# Shaping an antibody interface against Pcc1

The target was Pcc1, a subunit of the KEOPS complex from Sulfolobaceae: MNITVEITYDTNYAKEISNSINVDNIDIPKGMNIDISHKENKIIIKISMEITEPRNVLTLRNTVDEILQHISTIEKTLTKLSP

The starting binder was an antibody Fv: VH: QVQLQQSGPRLVRPSQTLSLTCAISGDSVSNSDEAWSWIRQSPSRGLEWLGRTYYKSRWRNDYAVSVKSRITVNPDTSRNQFTLQLNSVTPEDTALYYCARIAGAVSTFLIYYWGQGTLVTVSS VL: QSALTQPASVSGSPGQSITISCTGTSSDVFARDLVTWYQQHPDKAPKVLLYYVDKFATGVSSRFSGSKSGNTASLTISGLQAEDQADYHCSSAAGTRSGVFGGGTKLTVL

Antibody residues carry the prefix H: (heavy chain) or L: (light chain), and target residues have none. Numbering runs sequentially along each chain.

The site was mostly helical and spanned two stretches of Pcc1, roughly Glu16 to Asp27 and Gln69 to Pro83. It offered nonpolar side chains such as Ile74, Leu78 and Leu81 among polar and charged ones, including Glu16, Lys76 and Lys80. All structures and binding outcomes described here were predicted by a model, and none was measured.

## CDR-L1 and the surrounding loops

The starting Fv served as the working design, against which changes were compared. In the first design, L:R32S shortened a CDR-L1 arginine that had rested against Val23. It ranked lower, and the model could not place it confidently on the target. Serine probably lacked the reach to stand in for arginine.

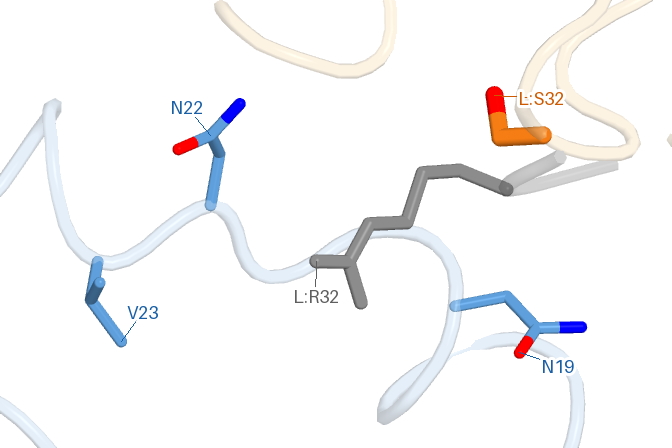
L:R32S near Asn19, Asn22 and Val23, with the old side chain in gray, the new one in orange and target residues in blue. These views use one predicted model apiece and draw its polar contacts as dashes; the description keeps to bonds found in a majority of the models.

The next design paired H:D33R with H:L110N. H:Asp33 in CDR-H1 had formed a salt bridge with Lys76, and H:Leu110 in CDR-H3 had packed against Leu81. Predicted affinity was lower, with no reliable pose. A positive charge facing lysine and a polar amide facing leucine were both plausible causes.

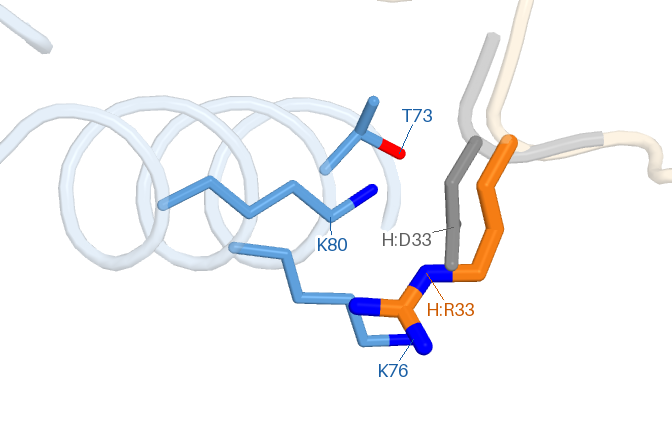
H:D33R laid onto the earlier design's pose, with Thr73, Lys76 and Lys80.

L:L34F and L:Y52P also came together. L:Leu34 had only grazed Ser20, whereas L:Tyr52 in CDR-L2 had hydrogen-bonded to it and lain against Glu16 and Leu78. This design was expected to be a weaker binder, and its placement was uncertain. Proline could supply neither the aromatic ring nor the hydroxyl of tyrosine, though the bulkier phenylalanine may also have mattered.

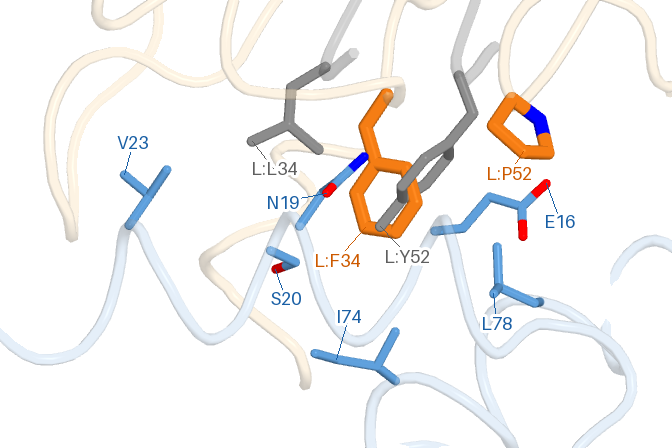
L:Y52P and L:L34F with Glu16, Asn19, Ser20, Val23, Ile74 and Leu78.

L:L34S altered only the leucine at the edge of Ser20. It ranked lower and gave no dependable pose. So faint an original contact did not explain the result; the leucine may have helped support CDR-L1.

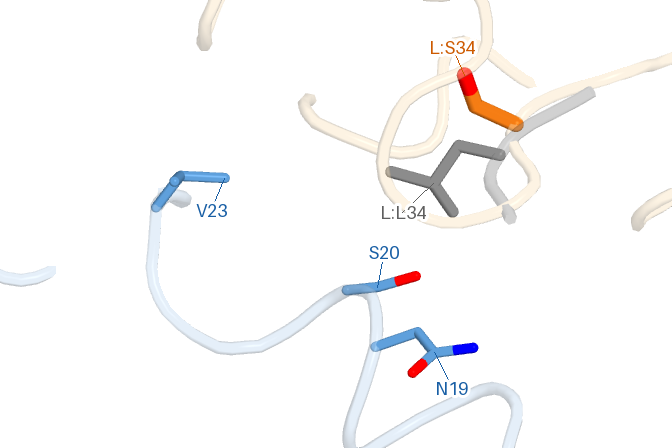
L:L34S beside Asn19, Ser20 and Val23.

## CDR-L3 and CDR-H3

L:R97K exchanged one positive residue for another at a CDR-L3 position with no persistent target contact. The ranking was about the same. Lysine found no steady partner either, although L:Leu34 settled against Ser20. The starting Fv remained the working design.

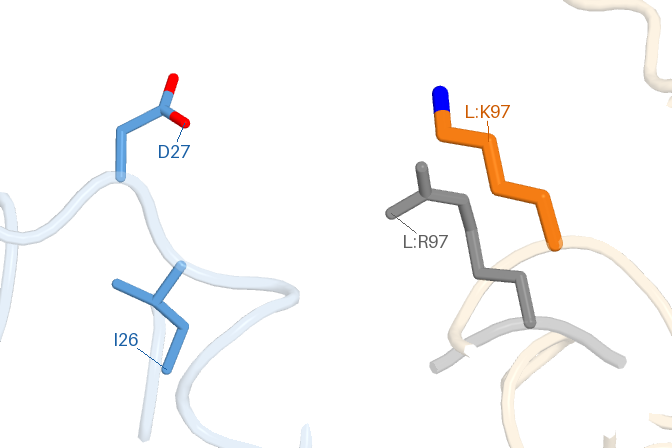
L:R97K near Ile26 and Asp27.

In CDR-H3, H:V106P accompanied H:S107I. H:Val106 had made no lasting contact, and H:Ser107 had hydrogen-bonded to the backbone of Ser20. Predicted affinity was higher, and both changes entered the working design. H:Ile107 packed against Ile21 and L:Leu34 against Ser20, while H:Pro106 had no steady contact. Nonpolar packing may have outweighed the lost hydrogen bond, or proline may have stiffened the loop; their contributions were not separated.

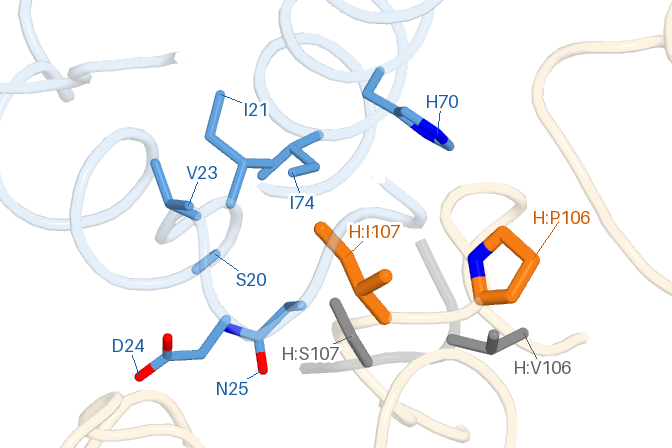
H:V106P and H:S107I with target residues including Ser20, Ile21, His70 and Ile74.

Nearby, H:G104L added a side chain where glycine had just brushed Thr73. The design ranked far lower and could not be placed with confidence. Leucine may have been too large, or the loop may have needed a backbone shape that glycine adopts more easily.

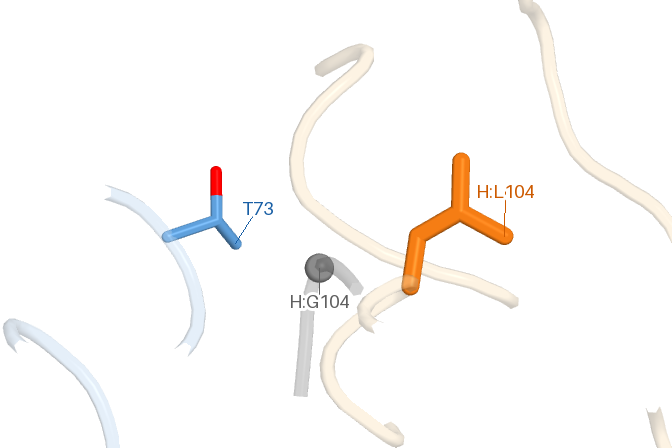
H:G104L beside Thr73.

## Charged residues around the site

H:D33H and H:R101Q replaced two charged residues. H:Asp33 had packed and paired with Lys76, while H:Arg101 in CDR-H3 had sat near the like-charged Lys80. The result was expected to be a weaker binder, with no trustworthy pose. Losing the salt bridge may have cost more than any relief from repulsion, but neither change was tried alone.

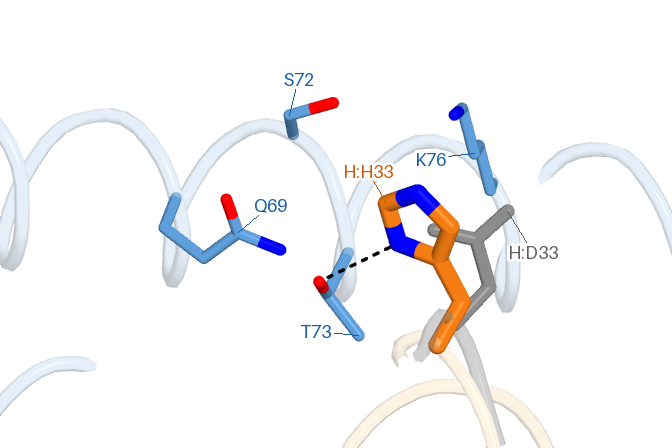
H:D33H with Gln69, Ser72, Thr73 and Lys76.

H:E34P replaced the CDR-H1 glutamate that had formed a salt bridge with Lys80. Predicted affinity was far lower, and the binding geometry was unresolved. Proline removed the charge and constrained the backbone, either of which could have unsettled the loop.

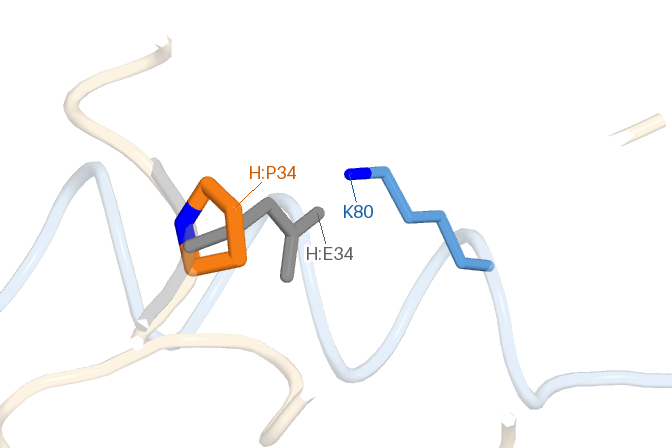
H:E34P laid onto the earlier design's pose, with Lys80.

L:R32T changed the CDR-L1 arginine, which in this working design lay against Asn25. It ranked lower, without a confident placement. Threonine, like serine, was probably too short, though the missing charge could also have counted.

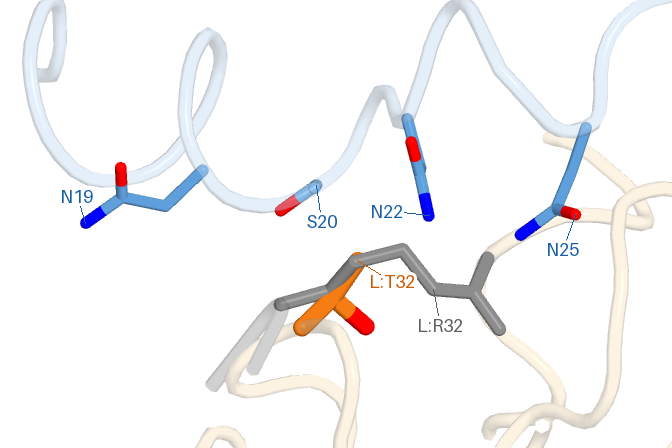
L:R32T with Asn19, Ser20, Asn22 and Asn25.

## The patch around Leu81

H:Y112D put a small acid in place of a CDR-H3 tyrosine that had covered Thr77 and Leu81. This ranked higher and became the working design. The aspartate scarcely reached Leu81, but contacts shifted elsewhere. H:Asp33 gained packing and a hydrogen bond with Thr73, and the H:Gly104 backbone bonded to Thr77. Packing was lost between H:Asp33 and Lys76, H:Ala103 and Thr77, and H:Ala105 and Ile74. Removing the ring may have let the heavy-chain loops settle differently along the helix.

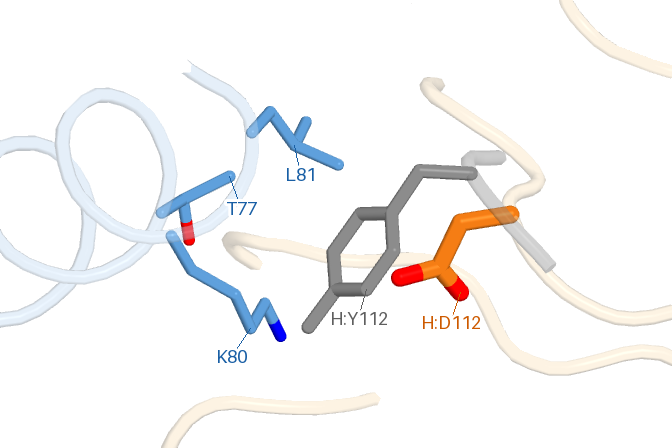
H:Y112D with Thr77, Lys80 and Leu81.

L:Y51G removed a framework tyrosine that had packed against Leu78 and Leu81 and hydrogen-bonded to the Leu81 backbone. The design was expected to be a stronger binder, and the change was carried forward. Glycine hardly touched Leu81, but L:Lys55 now packed there, the L:Ala31 backbone bonded to Asn19, and H:Asp33 regained its packing on Lys76. Despite its own contacts, the tyrosine may have hindered a closer fit elsewhere.

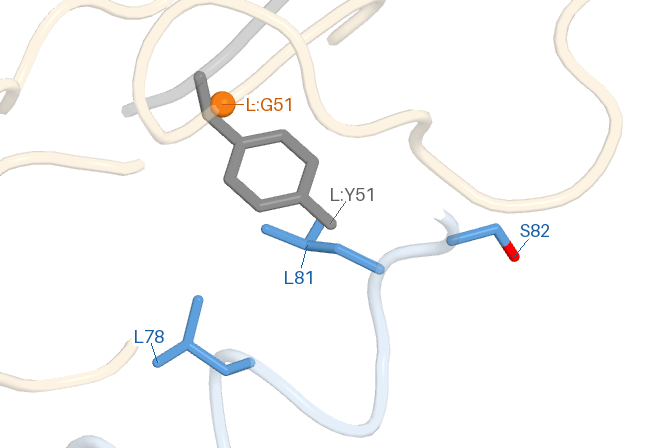
L:Y51G with Leu78, Leu81 and Ser82.

H:L110F was then combined with L:K55D. H:Leu110 had touched Leu81, while L:Lys55 in CDR-L2 had lain against Glu16, Leu78 and Leu81 and formed a salt bridge with Glu16. Predicted affinity was far lower, and no reliable pose emerged. Aspartate probably repelled Glu16 and lacked lysine's long packing surface, although crowding by phenylalanine could not be excluded.

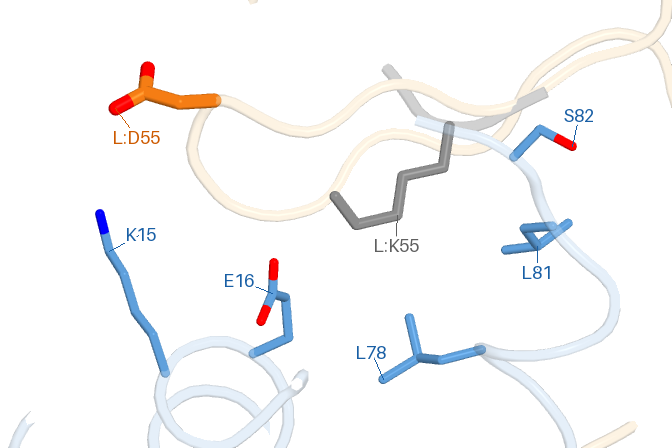
L:K55D laid onto the earlier design's pose, with Lys15, Glu16, Leu78, Leu81 and Ser82.

## Polar contacts along the helices and rim

H:G104Y replaced the glycine whose backbone now bonded to Thr77. It ranked far lower. Tyrosine packed against Thr73 and H:Ala103 against Thr77, but the backbone bond disappeared. So did the bond from L:Ala31 to Asn19, along with packing of L:Tyr52 on Ser20 and L:Lys55 on Leu78. Together with the leucine result, this suggested that bulk here disturbed the wider fit.

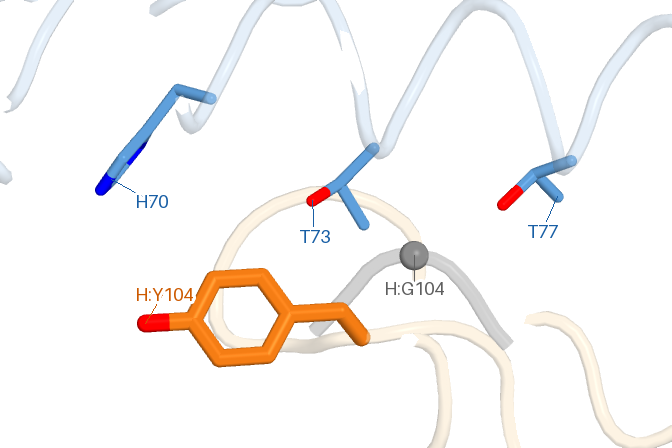
H:G104Y with His70, Thr73 and Thr77.

L:R97Y changed the CDR-L3 arginine, which by then formed a salt bridge with Asp27. Predicted affinity was essentially unchanged, and the working design kept its arginine. Tyrosine only skimmed Asp27, while H:Arg60 gained a salt bridge with Glu66. One ion pair may have offset the other, or both may have contributed little.

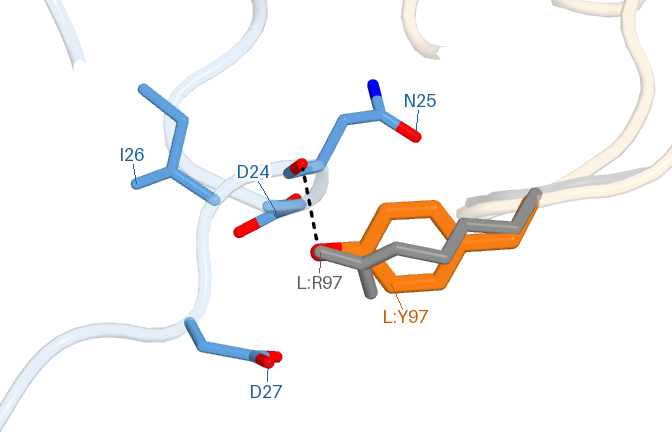
L:R97Y with Asp24, Asn25, Ile26 and Asp27.

Another design joined H:R60K to L:R32T. H:Arg60 in CDR-H2 had no steady partner in the working design, whereas L:Arg32 had packed against Ser20 and hydrogen-bonded to its backbone and to Asn25. The pair ranked lower and was not kept. H:Lys60 formed a salt bridge with Glu66, but L:Thr32 merely grazed Asn19. L:Ala31 and L:Asp33 lost their hydrogen bonds to Asn19, and H:Asp33 its packing on Lys76. The threonine was the likelier cause, since it had ranked lower alone in an earlier design.

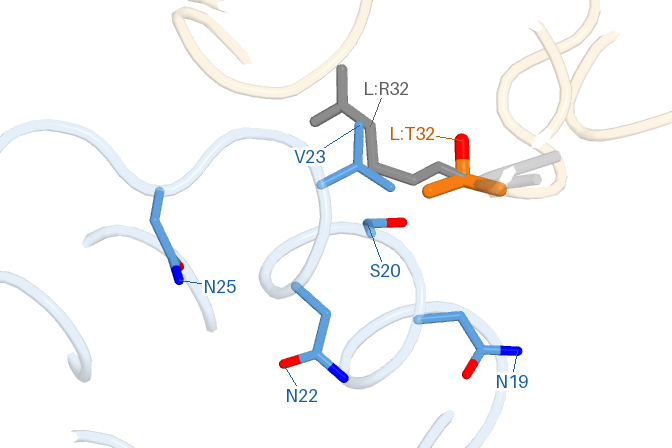
L:R32T with Asn19, Ser20, Asn22, Val23 and Asn25.

## The whole interface

The best design carried H:V106P, H:S107I, H:Y112D and L:Y51G. It ranked far higher than the start and had a confidently predicted interface.

Its sequence was: VH: QVQLQQSGPRLVRPSQTLSLTCAISGDSVSNSDEAWSWIRQSPSRGLEWLGRTYYKSRWRNDYAVSVKSRITVNPDTSRNQFTLQLNSVTPEDTALYYCARIAGAPITFLIDYWGQGTLVTVSS VL: QSALTQPASVSGSPGQSITISCTGTSSDVFARDLVTWYQQHPDKAPKVLLGYVDKFATGVSSRFSGSKSGNTASLTISGLQAEDQADYHCSSAAGTRSGVFGGGTKLTVL

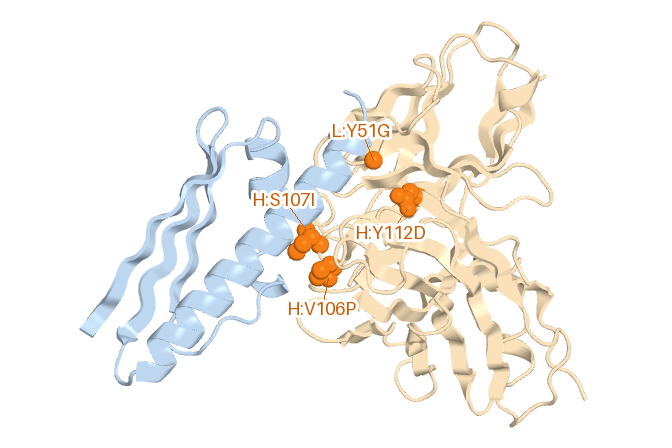
The final complex, with the target in pale blue, the binder in pale orange and side chains that differ from the start as orange spheres.

The predictions favored a binder with complementary charges around nonpolar packing. Acids at H:33 and H:34 met Lys76 and Lys80, and L:Lys55 met Glu16. H:Pro106 lay against His70, H:Ile107 against Ser20, His70 and Ile74, H:Leu110 against Leu81, and L:Tyr52 against Glu16, Ser20 and Leu78. Of these positions, only H:34 was changed alone, so the individual preferences at the others were less certain.

Single changes favored a long, hydrogen-bonding arginine at L:32, leucine over serine at L:34, and glycine at H:104. Near Leu81, aspartate at H:112 and glycine at L:51 were preferred to tyrosines, while L:97 tolerated both lysine and tyrosine. The predictions argued against bulk at H:104, proline at H:34, short polar residues at L:32, and designs that reversed the charges facing Glu16 or Lys76.